The surface our binder covers is a stretch of strands and loops on a Sce7726 family protein from Curtobacterium. It is rich in arginine, so it offers positive charges to pair with and long side chains to lean against. Every structure I describe is a prediction, and every verdict on binding is computed from those structures, not measured.

Here is the target: MAACCPDASEDAHSRDRDRVRMTAIAPSMAASERSAGTTDADLRAALLSQLARARRQQYIVEEMGIAGEARVDVALIGDHLHGFEIKSERDSLRRLPTQVEVYSRVFDYVTLVVDTRHLDGARRIIPDWWGVTEARTTRSGMRLVRRSQARRNRTLDPWYLTSLLWRDEALEVLALLGSDRGMRSKNGTQLRRALVEQASTNALRDAVRSRLQLRRDWRPAAQ

And here is our first template, a helical minibinder of 89 residues: MKLTPDERRQAIREAALDAEQKVMNVLEDAVDEATPAQRKVMRAILNGQLEVVDALLKIDKPDESYQEDTYLDDIEELLEVIDEHDAAD

The two are predicted to dock like this:
């Protein structure tokens, strides 16, 4: 008998009203403020804490490489691929246009997590569909405040999607498509070309997402 | 050009999420300075936003609730901030 789950959950649990978001952490010495490195770590820690509290089963990956062309600060892998880029107080926005070009080819959603000082400048660079979260410093610590919702990406690039697969994963996806005959002798570029030819962009995205979720080396705490 | 039913559904959804985000931005900027009376108005607005999100979830396709779920988290956090201000008064 599968027991019906009675009221083991409390009101706060069902509404996720607890401190799911880590927005109140600031150094007690904020007035003396250390150099930019500490601010980067605080932003990253706050973001990771927020993502770990998400109501969906998802995996968190830091420093995910994309096509050898960029490395996103955080990727959330679940029903969607969601990239998060961090721009702390002392970061330059100089690389942001290139990051927009690369991340927009592979993620279903992208959110920029940005210090208040860069908010206006970053908005002039990123496309409308990128989400924006402001990292705001308050007397009680840092809060992450959403300013724009991320919207579904309509510019996925199947070639860039295949770059996210390891060789053996590419072979496994081809096998699921019934297209792996003779492919074990092919190089990585040939495998990726076959994937692009044999599957729609949506099928590739779904396959990439599924394989990334199966990786043992980066199965982070989902809570 | 007349929108298809799915295009109309998506346009309604996007407009609602955009409007709610604009409201949230105002509330987030105001919450720390709001009077108790103003916080009562903010609660009413936030409760209305919960109803909007619930309605959007009923028209979502199976894979579309992601944005609504993250927006619910934002609403709940701001309600908690308002509770903290009320307790301090």
């Amino acid at each position: 008998m599968a027991a019906c789950c009675p009221d083991a959950s409390e009101d706060a649990h069902s509404r996720d009203r607890d401190r799911v978001r880590m927005t109140a952490i600031a150094p007690s010495m904020a007035a003396s403020e250390r150099s930019a490195g500490t601010t980067d770590a605080d932003l990253r820690a706050a973001l990771l804490s927020q993502l770990a509290r998400a109501r969906r089963q998802q995996y968190i990956v830091e420093e995910m490489g994309i096509a050898g062309e960029a490395r996103v600060d955080v990727a959330l892998i679940g029903d969607h691929l969601h990239g998060f880029e961090i721009k702390s107080e002392r970061d330059s926005l100089r690389r942001l246009p290139t990051q927009v070009e690369v991340y927009s080819r592979v993620f279903d959603y992208v959110t920029l997590v940005v210090d208040t000082r860069h908010l206006d400048g970053a908005r002039r660079i990123i496309p409308d569909w990128w989400g924006v979260t402001e990292a705001r410093t308050t007397r009680s610590g840092m809060r992450l405040v959403r300013r724009s919702q991320a919207r579904r990406n309509r510019t996925l690039d199947p070639w860039y999607l295949t770059s996210l697969l390891w060789r053996d994963e590419a072979l496994e996806v081809l096998a699921l498509l019934g297209s792996d005959r003779g492919m074990r002798s092919k190089n990585g570029t040939q495998l990726r070309r076959a994937l692009v030819e044999q599957a729609s962009t949506n099928a590739l995205r779904d396959a990439v997402r599924s394989r990334l979720q199966l990786r043992r080396d980066w199965r982070p705490a989902a809570q | 050009m007349k929108l298809t039913p799915d295009e109309r559904r998506q346009a309604i959804r996007e407009a609602a999420l955009d409007a709610e985000q604009k409201v949230m931005n105002v509330l987030e900027d105001a919450v720390d300075e709001a009077t108790p009376a103003q916080r009562k108005v903010m609660r009413a607005i936030l409760n209305g936003q919960l109803e909007v999100v619930d309605a959007l979830l009923k028209i979502d396709k199976p894979d579309e609730s992601y944005q609504e779920d993250t927006y619910l988290d934002d609403i709940e956090e701001l309600l908690e901030v308002i509770d903290e201000h009320d307790a301090a008064d």

On the binder's first helix, Q21 and N25 hydrogen-bond to the backbone of the target's R146 and R147. Around them, binder D18 pairs with target R151, E28 with R143, and D29 with R136 and R147. On the third helix, Y66 sits among the target's R56, H80, H82 and Y109, while binder D69, D74 and E77 pair with target R56, R146 and R143, respectively. We make each mutant from the template, the best design so far, and judge it against that template.

We begin with Q67E/D73N, under which the predicted interaction with the target is essentially unaffected. On the third helix, E67 stays against the target's Y109, exchanges a hydrogen bond to A150 for one to Q149, and adds a salt bridge to R151. Binder residue 73 only grazes target R55 either way. The new charge pair brings no net gain, so we keep the template.

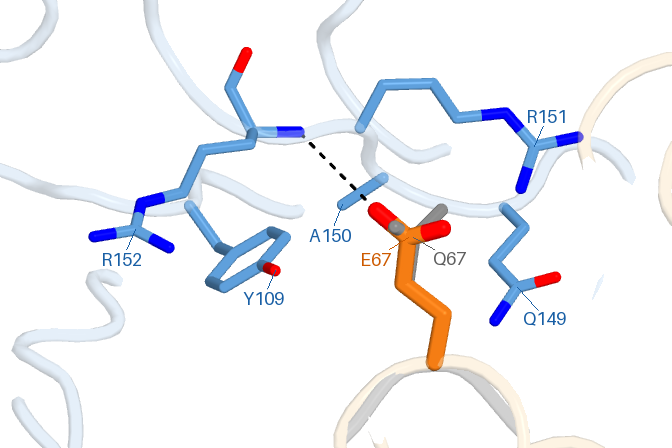
Here is Q67E, with the old side chain in gray, the new one in orange, and target residues including Y109, Q149 and R151 in blue. Here and below, any dashes link polar atoms that lie close in one sampled model; the description keeps to bonds found in a majority of the models.

In the L72F mutant, modelled recognition of the target is intact, but no better. The leucine, on the third helix, only brushes target R55, and the phenylalanine finds no lasting partner. A larger hydrophobic group presumably offers little without a surface to cover.

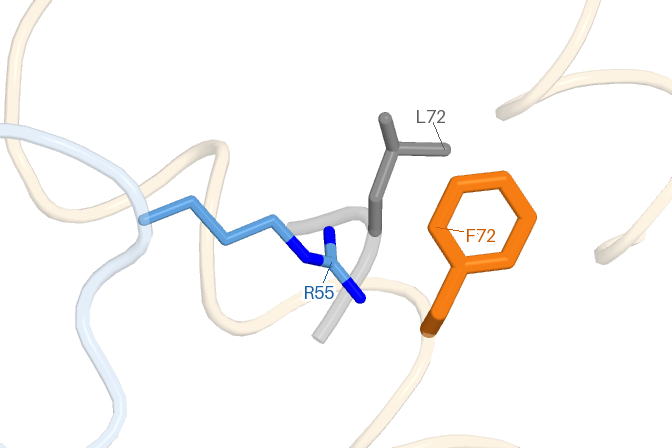
L72F is shown with the target's R55.

By the calculation, E80D appears to be neutral. This shortens an acid further along the third helix, and neither version holds a contact with the target.

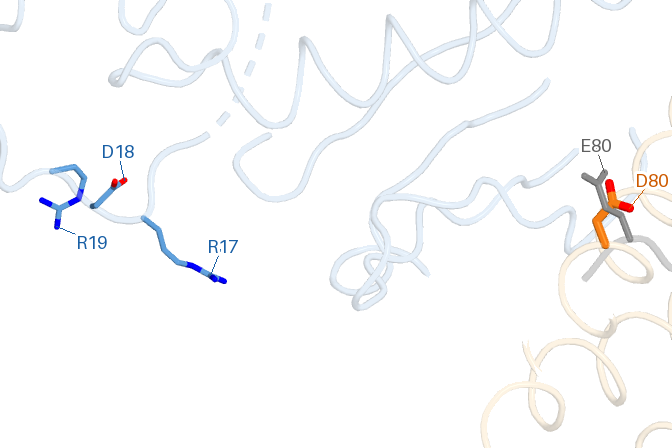
E80D is shown with the target's R17, D18 and R19.

With Q21W/D63S, the binder is predicted to bind less avidly. The tryptophan spreads along target residues R146 to Q149, and its hydrogen bond goes to the backbone of R147 instead of R146. In a binder loop, S63 keeps the backbone bond to target H80, while binder E77 switches from target R143 to R53. The bulky ring may fit this strand less well than glutamine, though we cannot separate the substitutions. We keep neither.

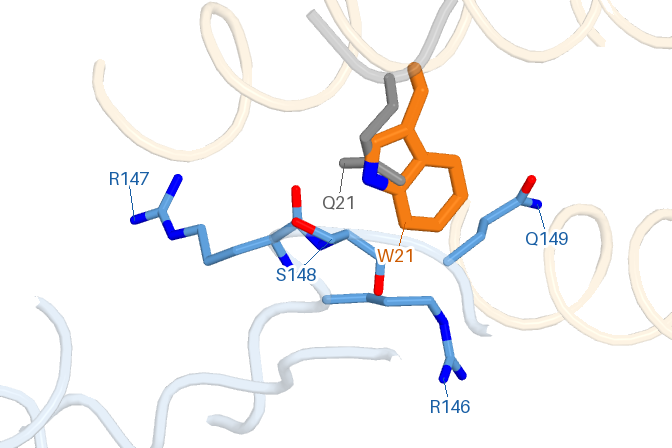
Here we see Q21W beside target residues R146 through Q149.

Under Q67R/Y71M, interaction with the target is predicted to be favoured. R67 leaves the target's Y109 and A150 to hydrogen-bond with Q149 through both backbone and side chain, and it lies against R151 despite their like charges. M71 only skims target Q149, where the tyrosine used to rest. Binder Y66 also gains contact with target A150, and T70 with R146. A better hold on Q149 may explain the gain, but the credit goes to the pair, which enters the template.

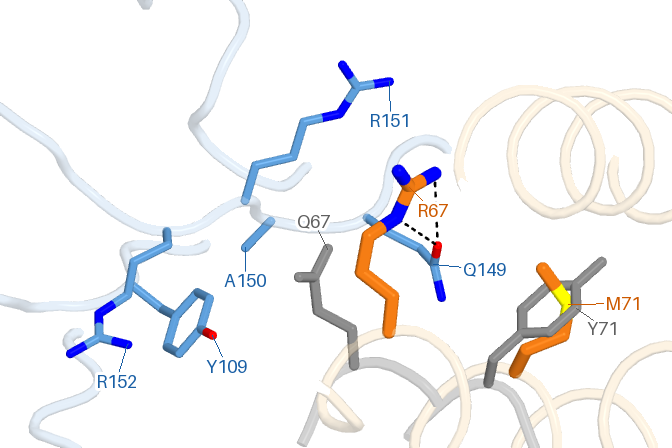
Q67R/Y71M is shown with target residues including Y109, Q149 and R151.

In the R67S/E77Q mutant, computed recognition is poorer. Serine scarcely reaches the target's Q149 and A150, and the arginine's hydrogen bonds disappear. Q77 gains a bond to the backbone of target L144, apparently too little to compensate. The template stands.

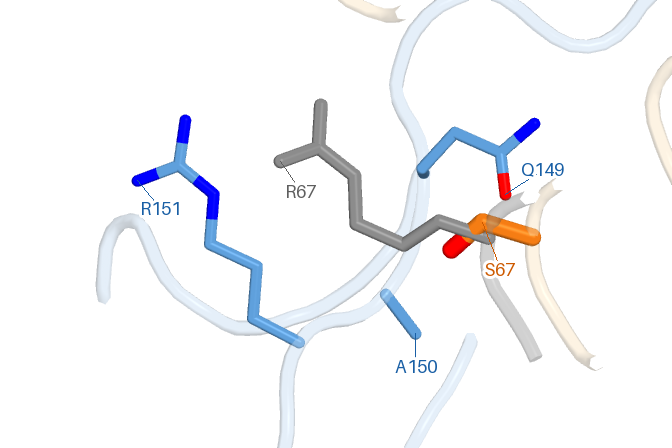
This is R67S beside the target's Q149, A150 and R151.

According to the model, E28F/E77D appears to be neutral. F28 still rests on target V145, but gives up the salt bridge to R143 and the backbone bond to R136. The binder's loop residue D32 picks up R143, which may cover the loss. Position 77 stays marginal with either acid, and we carry nothing forward.

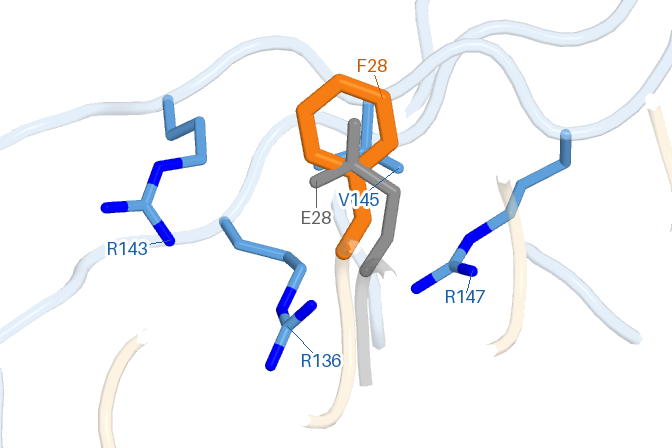
E28F appears with the target's R136, R143, V145 and R147.

With E28F/R67Q, the prediction is that the binder may well bind less avidly. The whole pose shifts, and F28 now has no stable partner. Q67 lies against the target's Q149 and A150 and bonds to the A150 backbone, but the hydrogen bonds to Q149 are gone. Since E28F is tolerated in the previous mutant, I suspect the loss of arginine.

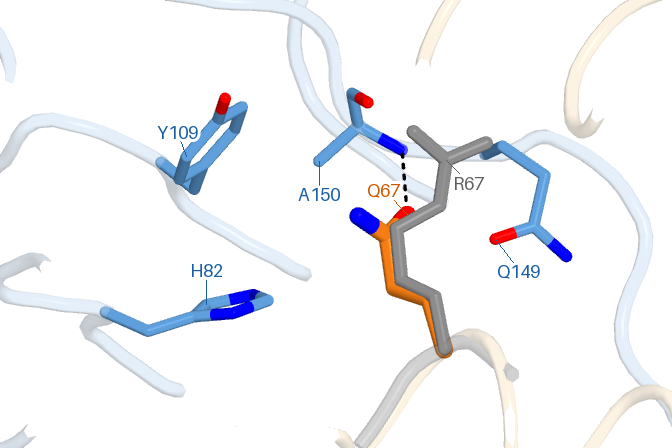
R67Q is shown near target H82, Y109, Q149 and A150, with the old binder laid onto the new pose.

Under E28D/Y66R, the predicted interaction is strongly disfavoured. D28 preserves the glutamate's contacts, which directs our attention to position 66. There the tyrosine nestles against target H82, Y109 and A150, whereas arginine bonds to H82, touches Y109 and loses A150. The likely trouble is swapping an aromatic ring for a flexible positive group on an already positive surface, although Y66R is not tested alone.

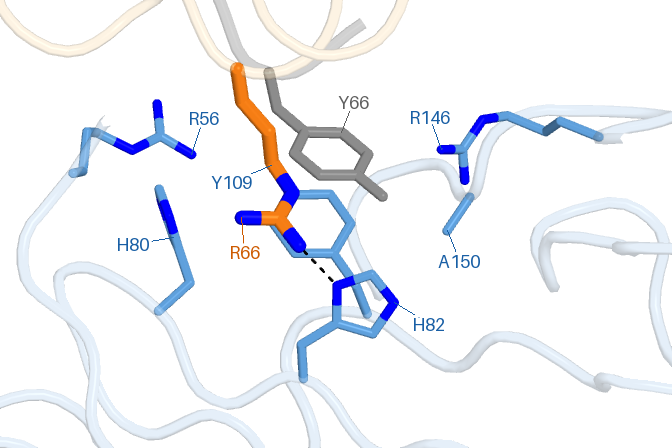
Here is Y66R among target residues including H82, Y109 and A150.

In the E28N/Q49L mutant, recognition is computed to be much the same. N28 keeps the contacts with target R136 and V145 and holds R143 by a hydrogen bond, while binder E77 takes over the salt bridge. Position 49, on the second helix, engages the target neither before nor after. Again the charge at 28 looks dispensable when another acid steps in.

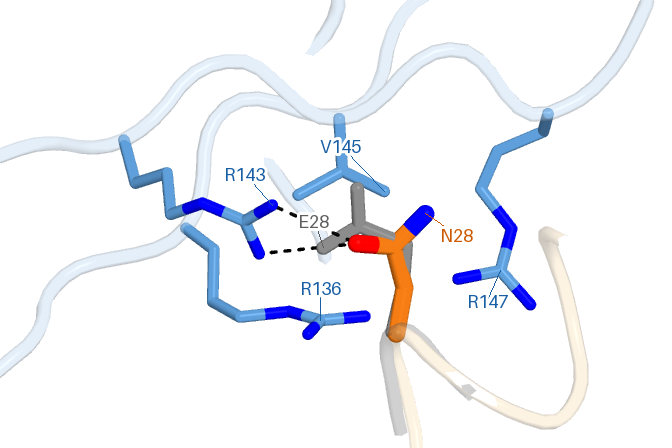
E28N is shown with the target's R136, R143, V145 and R147.

By the calculation, R67M/D74E appears to compromise binding. Methionine lies against target Y109, Q149 and A150 and keeps the backbone bond to Q149, but its side chain cannot replace the arginine's hydrogen bond. E74 still touches target R146, yet loses the salt bridge, so the same charge does not guarantee the same pairing. Binder D18 also parts from target R151. Either substitution could be responsible.

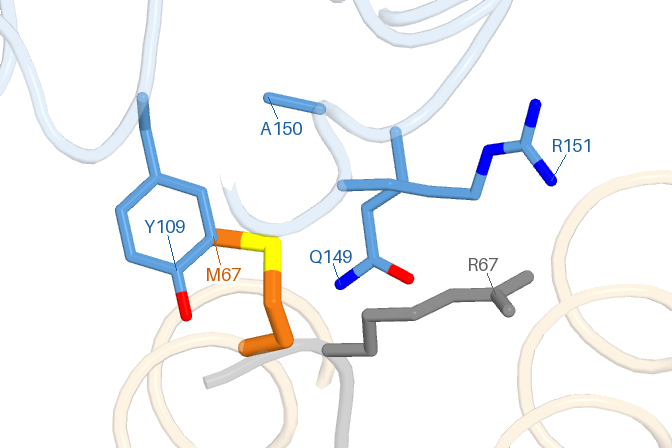
This is R67M beside the target's Y109, Q149, A150 and R151.

With D32H/Y66W, the binder is expected to bind about as before. Tryptophan rests against the same target residues as tyrosine, H82, Y109 and A150, and loop position 32 has no regular partner in either design. Set beside the arginine mutant, this suggests that an aromatic ring is what suits position 66. The template keeps its tyrosine.

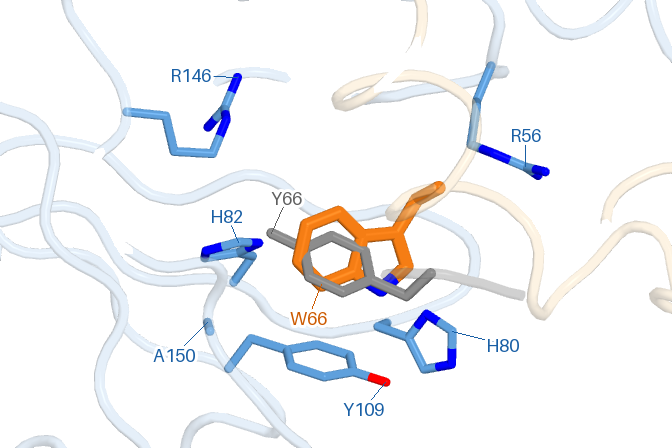
Here is Y66W among target residues including H82, Y109 and A150.

Under D73F, the modelled interaction is favoured. Where the aspartate only grazes target A54, phenylalanine settles against Q50, R53 and A54 on a target helix. The ring plausibly covers the alanine's methyl group and the carbon stems of its neighbours, since even polar residues offer nonpolar surface. Among other adjustments, binder D32 pairs with target R143. This single substitution joins R67 and M71 in the template.

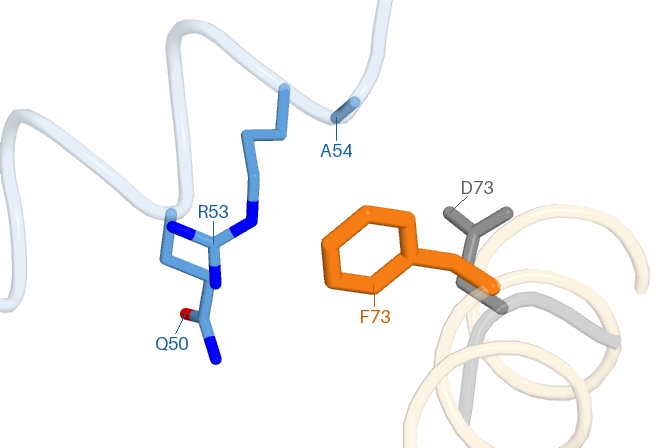
D73F is shown with the target's Q50, R53 and A54.

In the F73R mutant, predicted recognition is poorer. The contact with that target helix vanishes, and the new arginine ends up near the like charge of target R146. Lost packing and repulsion probably both contribute, and we keep F73.

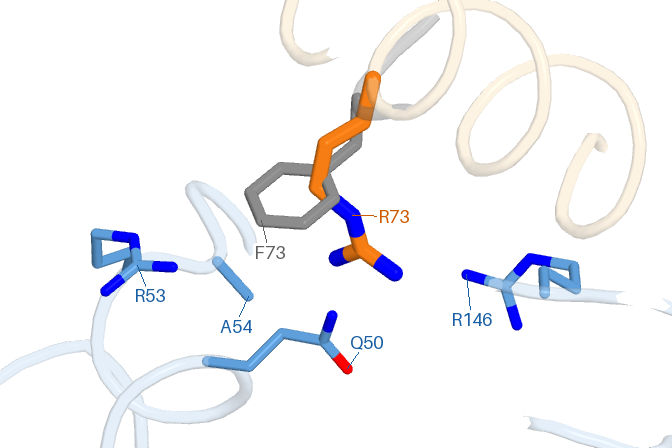
F73R appears with the target's Q50, R53, A54 and R146.

According to the model, R67E appears to compromise binding. Glutamate keeps the backbone bond to target Q149 and leans on Y109, but loses the side-chain bond to Q149 and the packing against Q149 and R151. Binder D32 also lets go of target R143. You might expect an acid to beat an arginine next to R151, but here fit seems to outweigh charge.

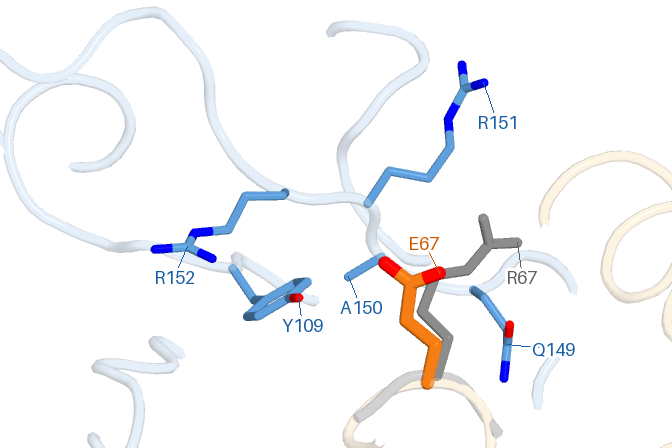
This is R67E with target residues including Y109, Q149 and R151.

With R67Q, the binder may well bind less avidly, the model tells us. Glutamine retains the backbone and side-chain bonds to target Q149 but does not rest against R151, and binder T70 loses its packing against Q149. This reversal isolates the arginine's contribution. It also suggests that bonding to Q149 is only part of the story, and that reaching along R151 matters too.

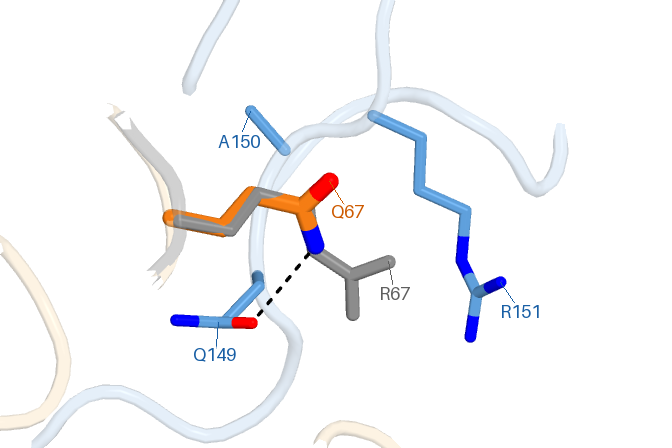
R67Q is shown beside the target's Q149, A150 and R151.

Under D29L, the computed interaction is disfavoured. On the first helix, the aspartate forms salt bridges with target R136 and R147, whereas leucine merely brushes R136. A hydrophobic group apparently cannot stand in for an acid between these arginines, so D29 stays.

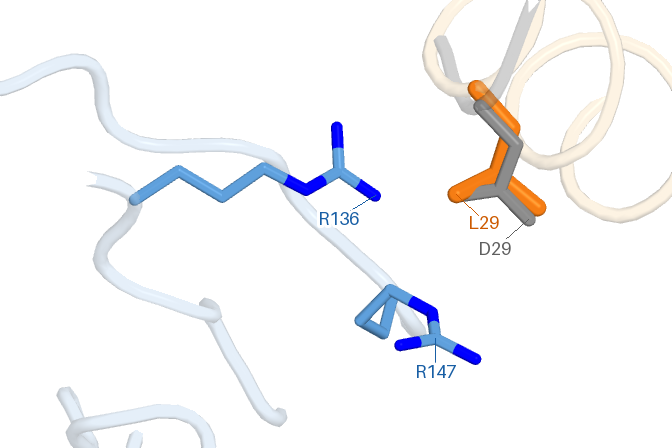
Here is D29L with the target's R136 and R147.

Our best design, then, is Q67R/Y71M/D73F. It is predicted to bind far better than the starting design, and its interface is modelled with confidence.

Its sequence is: MKLTPDERRQAIREAALDAEQKVMNVLEDAVDEATPAQRKVMRAILNGQLEVVDALLKIDKPDESYREDTMLFDIEELLEVIDEHDAAD

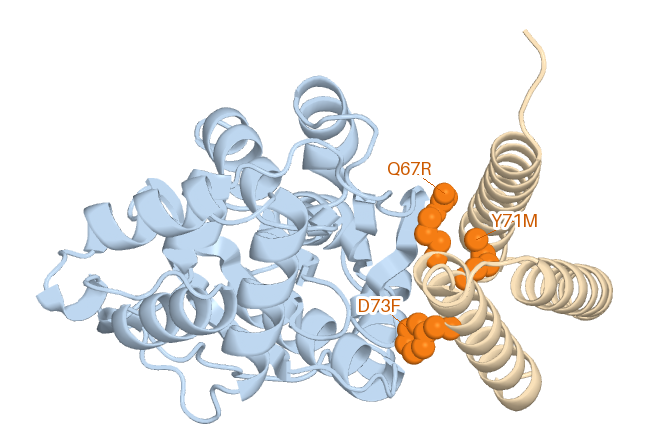
The whole final complex shows the target in pale blue, the binder in pale orange, and the side chains that differ from the start as orange spheres.

So what does this target want? On the binder's third helix, the predictions favour an aromatic ring at 66, tyrosine or tryptophan, against target H82 and Y109. They favour arginine at 67, bonding to target Q149 and reaching R151, and phenylalanine at 73, covering target Q50, R53 and A54. Aspartate at 74 keeps its pairing with target R146, though neither its contribution nor that of M71 is isolated.

On the first helix, they favour an acid at 29, between target R136 and R147, with the amides of Q21 and N25 left to bond to the target's backbone. Position 28 is more forgiving, at least while another acid can meet target R143, and the substitutions tried at 49, 72 and 80 make little difference.

The predictions argue against leucine at 29, arginine at 73, and glutamate or glutamine in place of R67. Less certainly, because these come paired with other substitutions, they also argue against arginine at 66, tryptophan at 21, serine or methionine at 67, and glutamate at 74. On this positive surface, they favour keeping the well-placed acids and adding side chains that fit closely against the target.